# Tuning a minibinder against an IraD/Gp25-like protein

The target is an IraD/Gp25-like domain-containing protein from Polyangiaceae: MAGASLLTRITHAADPHSTERRTYRDHDLESAILTHLGQMLNTRQGSSLTCPDYGLMEVSEVLHEFPEAIGLVQRSLKNCIQTYEPRLKNVQVRHMRSDSVQSMILEFEITAQIQFPDGRRQALRLGAAVDQSGNVRMT

The starting design is a 77-residue minibinder: SNDGLIDFLATELINEFRPMSREKIEEMAKGFKKNAQILVVKDYGKSEKEAKEIVDKIIKRLEKEFPGIDFSKPANQ

Co-folded model of the target and the binder:
């Protein structure tokens, strides 16, 4: 069960053989944020009835509307992260020049600051490549 | 203090629940309080009293995010 989600660990908490001693650390926060971003950006808006605006817009229907699609996807990325990942502050999403005309792939740079509980902030910079199906690969 | 741990655990749980249907969240909420207390004691080394306080605060965060779901329900037995 190494790497099991927190909810899975809770579900099995009464099993004496299912738990491992853990500590909360700053690296755990950064890793948790990166994991959540990958999960969230690969969730389609509307698929969660509990949180219908959670996730990324449906890209497949707009990608052929270049260049308008760039602004729509950029805004969806930024809004989703700002709304549903509050441990990141000063979120900026910038379109990166790419070979998108030939491959219909939109590449973005995401910059933000990780807000730690002790008040420190740490810069975060990563890439997001959005393909024709709406799949997002984090770099 | 436990505030950092409470924030970390509550946020992780909220992020796991958000993609789920309400019916699935209600199913997962059964027995959650007791199991979360056990996990906080075993995995994070807190006393039973501390674990109860931590989990009570986590549940308040969950109830705010998912109104109408009871995370204190006992497991079906």
């Amino acid at each position: 069960m190494a790497g099991a989600s927190l909810l899975t660990r809770i579900t099995h908490a009464a099993d004496p053989h299912s738990t491992e001693r853990r500590t909360y650390r700053d690296h755990d926060l950064e890793s948790a944020i990166l994991t959540h971003l990958g999960q969230m950006l690969n969730t389609r808006q509307g698929s969660s009835l509990t949180c219908p605006d959670y996730g990324l817009m449906e890209v497949s229907e707009v990608l052929h509307e270049f260049p308008e699609a760039i602004g729509l996807v950029q805004r969806s990325l930024k809004n989703c992260i700002q709304t549903y990942e509050p441990r990141l502050k000063n979120v900026q999403v910038r379109h990166m020049r790419s070979d998108s005309v030939q491959s219909m792939i939109l590449e973005f740079e995401i910059t933000a600051q990780i807000q730690f509980p002790d008040g420190r902030r740490q810069a975060l910079r990563l890439g997001a490549a959005v393909d024709q199906s709406g799949n997002v690969r984090m770099t | 203090s436990n505030d950092g741990l409470i924030d970390f655990l509550a946020t992780e749980l909220i992020n796991e629940f958000r993609p789920m249907s309400r019916e699935k969240i209600e199913e997962m909420a059964k027995g959650f309080k007791k199991n979360a207390q056990i996990l906080v004691v075993k995995d994070y080394g807190k006393s039973e009293k501390e674990a109860k306080e931590i989990v009570d605060k986590i549940i308040k965060r969950l109830e705010k995010e998912f109104p109408g779901i009871d995370f204190s329900k006992p497991a079906n037995q």

Structures and outcomes alike are computed predictions, with nothing measured in a lab.

The site includes a hydrophobic patch formed by target L6, L7 and I10, which side chains from three binder helices cover. Binder helix 1 also runs past target L29, A32, H36 and R87, and ends near target C51 and Y54. Each variant is made from the current lead, the best design so far, and compared with it.

## Along the three helices

G4I appears, in the prediction, to impair binding. The glycine, near the start of helix 1, only grazes target Y24 and P117, and with isoleucine the binder has no reliable placement. A bulky, β-branched side chain may fit poorly here.

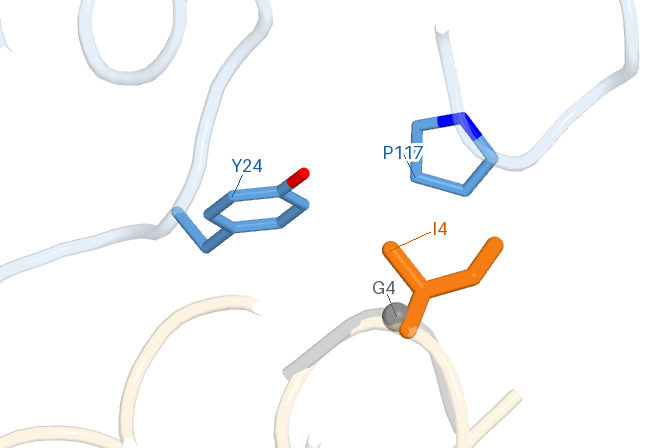
G4I laid onto the earlier design's pose, with the old residue in gray, the new one in orange, and target Y24 and P117 in blue. In every panel, a dashed line is a polar contact in that particular model; the text goes by what most predictions agree on, which may be fewer bonds.

The predicted outcome of M28I is essentially no change. Both side chains reach from helix 2 to target L7, suggesting that either hydrophobic shape can cover it. The current lead keeps methionine.

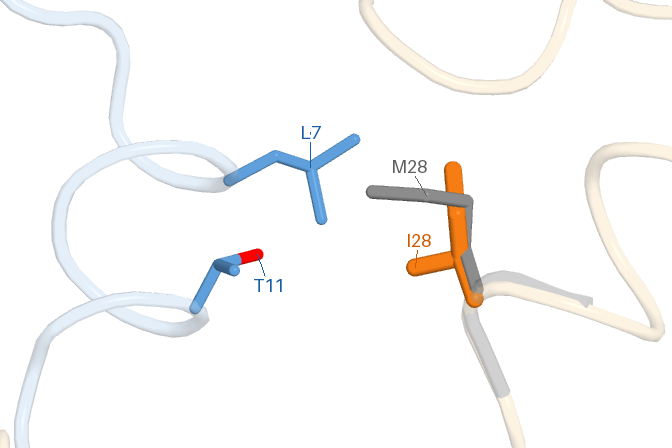
M28I beside target L7 and T11.

According to the model, N15H decreases binding. The asparagine on helix 1 rests against target H36 and hydrogen-bonds to it, whereas the variant yields no dependable complex. Histidine can form hydrogen bonds too, but its larger ring probably cannot reproduce the amide's geometry.

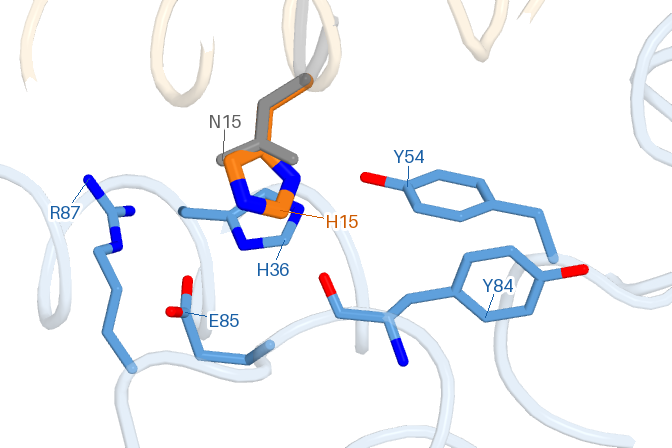
N15H laid onto the earlier design's pose, near target H36, Y54 and Y84.

R22L looks likely to weaken computed binding. This helix 2 arginine only brushes target T50, and the leucine variant's position on the target is uncertain. So faint a contact does not explain the loss.

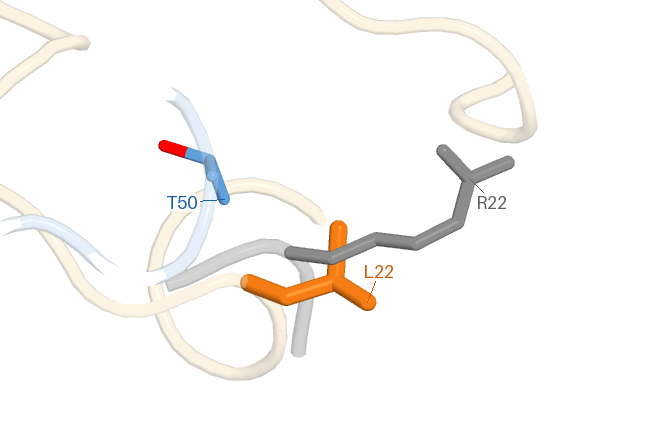
R22L near target T50.

For L9M, the expected result is about the same binding. Methionine lies against target L6 from helix 1, as leucine does, plausibly because it is flexible and similar in size. Leucine stays.

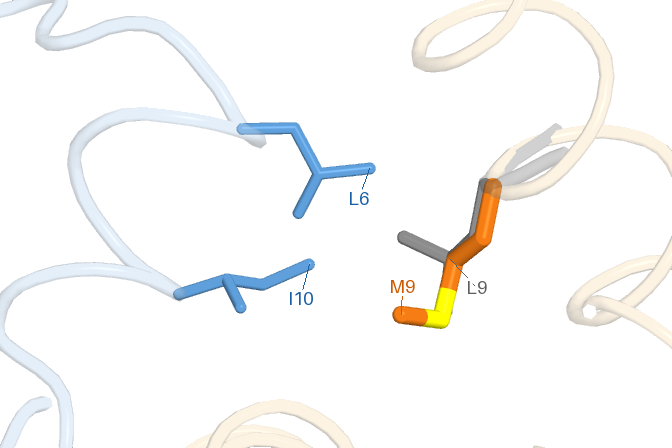
L9M with target L6 and I10.

The model has K42L reducing binding. The helix 3 lysine skims target A13, A14, D15 and their neighbors, and leucine leaves the docking unresolved. A charged side chain may suit this partly polar edge better, though no firm contact establishes that.

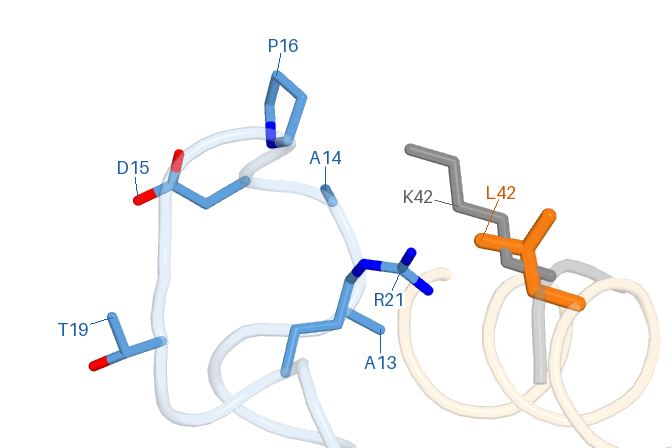
K42L near target A13, A14, D15 and R21.

## The front of helix 1

F8W is predicted to improve binding. Phenylalanine sits against target Y24, D28, L29 and A32. Tryptophan keeps L29 and trades the others for target I33, R87, F116 and P117, so its larger ring system seems to bridge the target's helix and a nearby strand.

Elsewhere, binder T11 picks up target P86, while binder D43 loses a backbone hydrogen bond with target R22. This variant replaces the starting design as the current lead.

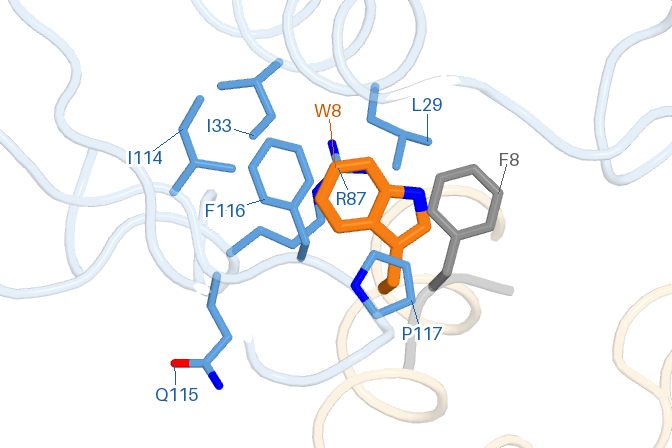
F8W among target L29, I33, R87, F116 and P117.

The computed outcome of G4P is a large improvement. Where glycine hardly reaches target F116 and P117, proline nestles against Q115, P117 and G119. Proline is often comfortable in a helix's first turn, and its compact ring may add contact while steadying the backbone.

Isoleucine fares differently at this position, but it is tested without binder W8, so the comparison involves more than shape. The current lead now carries G4P/F8W.

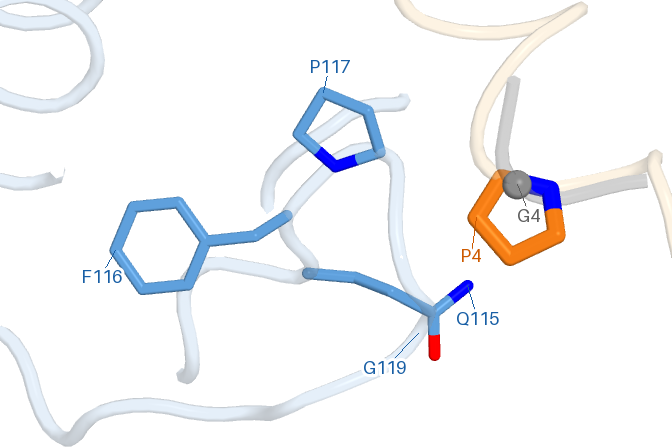
G4P beside target Q115, P117 and G119.

## Around target L6

According to the model, L39F leaves binding about where it is. Either helix 3 side chain covers target L6, R9 and I10, so there seems to be room for a ring. Some packing shifts elsewhere, including binder A36 leaving target I10, and the edit is not kept.

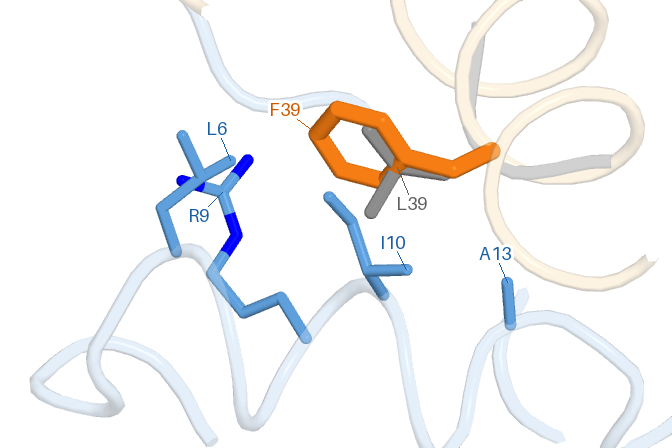
L39F with target L6, R9, I10 and A13.

L9F appears to impair predicted binding severely. The ring still meets target L6, and binder N35 and Y44 even gain hydrogen bonds to the target, so the contacts do not account for the drop. Since methionine is tolerated, this position may accept aliphatic chains but struggle with a rigid ring.

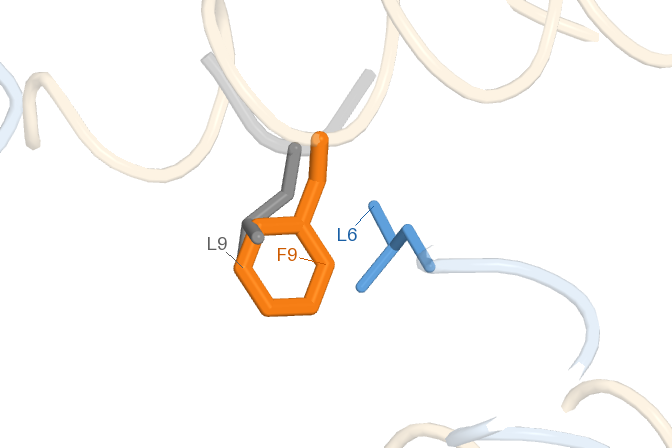
L9F beside target L6.

The modelled result of E12D is a loss of binding. On helix 1, aspartate retains glutamate's salt bridge to target R87 and adds contact with target L6. The shorter chain may hold that bridge in a poorer geometry, but the contacts alone give no clear reason.

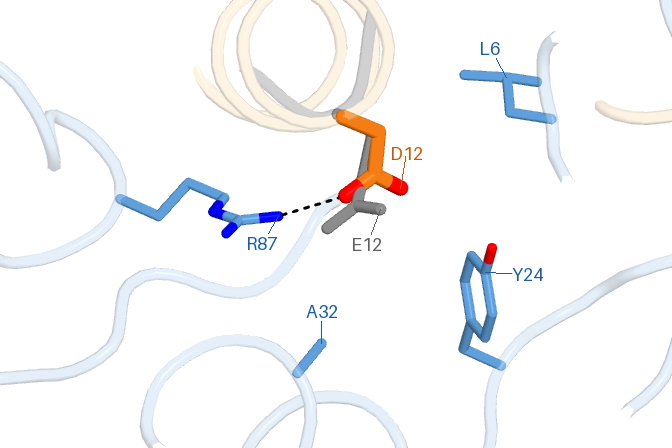
E12D with target L6 and R87.

In the model, L39P sharply decreases binding. Proline keeps target I10 but gives up L6 and R9. Binder E12 also loses its salt bridge, and binder E16 its hydrogen bond to the backbone of target L6. Proline lacks the backbone NH needed within a helix, so it probably distorts helix 3 and unsettles the wider interface.

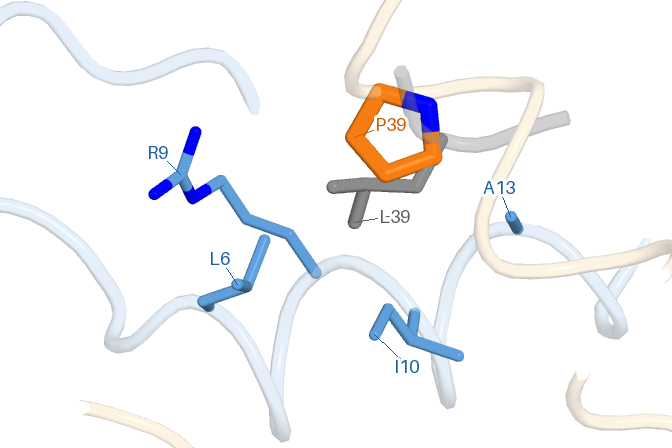
L39P near target L6, R9 and I10.

## Between target L29 and P117

W8L is expected to weaken binding greatly. In the current lead, tryptophan touches target L29, I33, R87, F116 and P117 and hydrogen-bonds to the backbone of Q115. With leucine, no trustworthy arrangement emerges, perhaps because it offers neither the broad surface nor the donor.

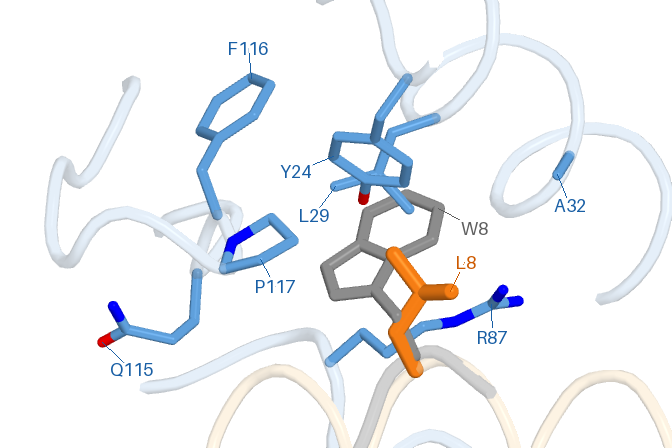
W8L among target L29, R87, Q115 and P117.

The predicted outcome of W8Y is a large loss. Here too the binder cannot be placed with confidence. Being aromatic seems insufficient: tyrosine has a smaller ring, and its hydroxyl sits differently from tryptophan's NH.

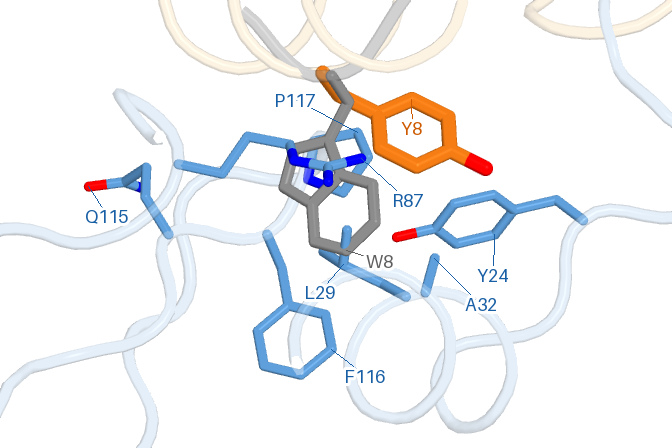
W8Y among target L29, Q115, F116 and P117.

## From target Y54 to the hydrophobic patch

According to the model, R18K greatly reduces binding. At the end of helix 1, lysine lies against target C51 and Y54 just as arginine does, although binder E65 loses touch with C51. Arginine's flat guanidinium group may fit this surface better, but the contacts leave the size of the loss unexplained.

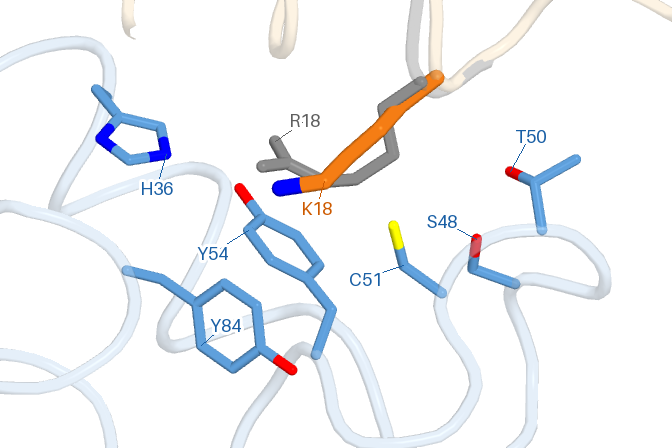
R18K near target C51, Y54 and Y84.

L13W appears to do heavy damage to computed binding. Both side chains reach from helix 1 to target L6, L7 and I10. With tryptophan, however, binder E16 loses its hydrogen bond to target S5, and binder A36 leaves target I10. The added bulk may push these neighbors out of position, despite some new packing nearby.

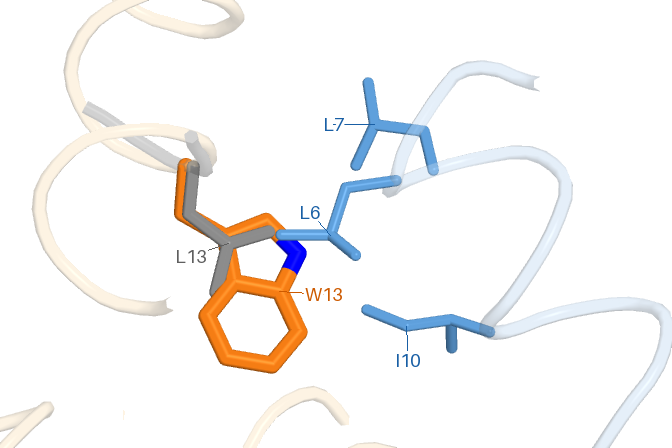
L13W against target L6, L7 and I10.

For F32L, the predicted result is little or no change. The helix 3 phenylalanine rests on target I10, while leucine only just reaches target L7 and I10. That contact seems dispensable, perhaps because other binder residues also cover I10. Phenylalanine is retained.

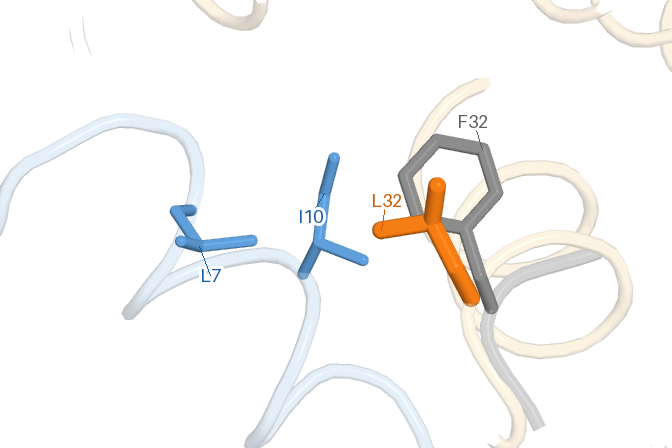
F32L beside target L7 and I10.

## Around target R87

The model indicates that W8H decreases binding. Histidine keeps target R87 and P117 and hydrogen-bonds to R87, but loses L29, I33, F116 and the bond to Q115. The new hydrogen bond may explain why it costs less than leucine or tyrosine.

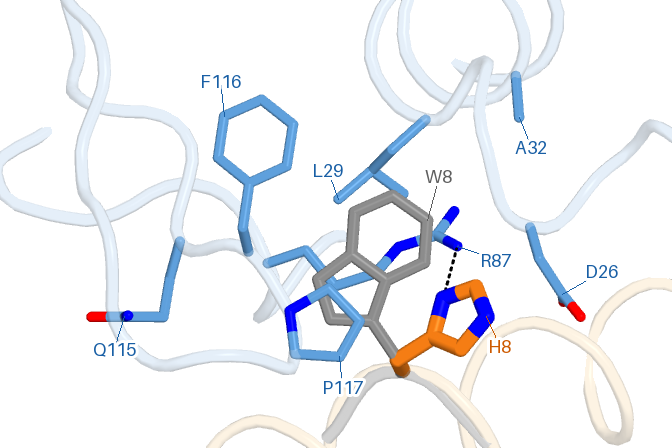
W8H with target L29, R87, Q115 and P117.

D7L is predicted to strengthen binding. The helix 1 aspartate forms a salt bridge with target K89, which leucine exchanges for packing against target P86 and R87. Binder W8 and E12 gain packing with target Q115 and R87 respectively, while binder F66 leaves target T50.

Covering a proline ring and the nonpolar stem of an arginine may be worth more than a salt bridge that competes with water. The edit is carried forward.

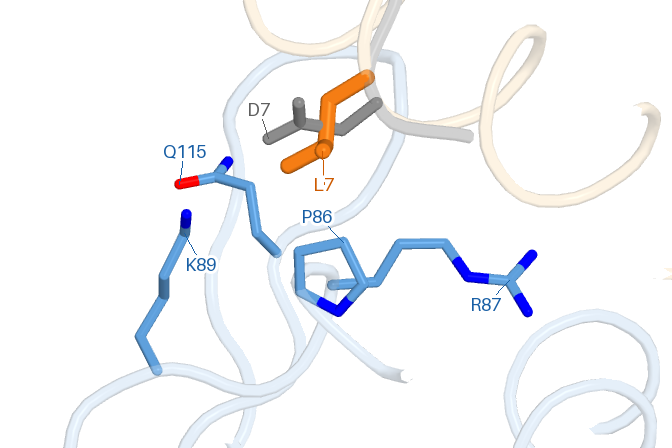
D7L beside target P86, R87 and K89.

## What this target wants from a binder

The best design overall carries G4P/D7L/F8W and is predicted to bind far better than the start.

Its sequence is: SNDPLILWLATELINEFRPMSREKIEEMAKGFKKNAQILVVKDYGKSEKEAKEIVDKIIKRLEKEFPGIDFSKPANQ

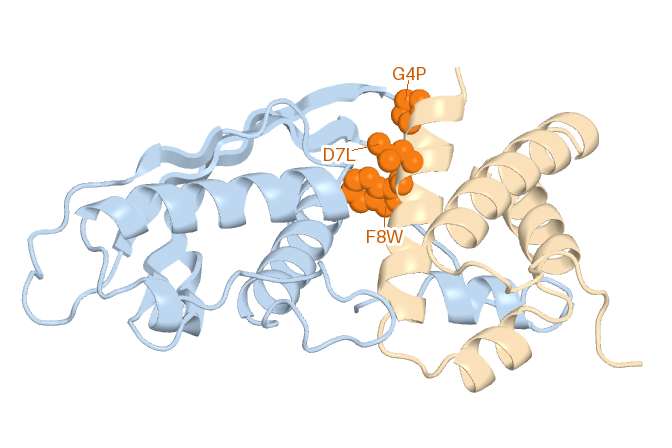
The final complex, with the target in pale blue, the binder in pale orange, and the side chains of G4P/D7L/F8W as orange spheres.

The predictions favor an interface carried largely by binder helix 1. At its front, they prefer a compact proline at position 4 against target Q115, P117 and G119, and a hydrophobic leucine at 7 over target P86 and R87. Position 8 does best with tryptophan, which spans from target L29 to P117 and outperforms every smaller side chain tried.

Further along, they favor keeping the binder's polar residues as they are: E12 for target R87, N15 for target H36 and R18 for target Y54. Even replacements that preserve charge fare worse at 12 and 18. Binder E16 and D43 also make polar contacts, with target S5 and R9 respectively, though no variant tests them.

Over target L6, L7 and I10, the predictions favor medium-sized aliphatic side chains, with leucine or methionine at binder position 9 and leucine at 13. Binder positions 28, 32 and 39 each tolerate another hydrophobic shape without benefiting from it. The things to avoid are bulky rings at 9 and 13, proline within helix 3 at 39, and leucine in place of the binder's peripheral R22 and K42.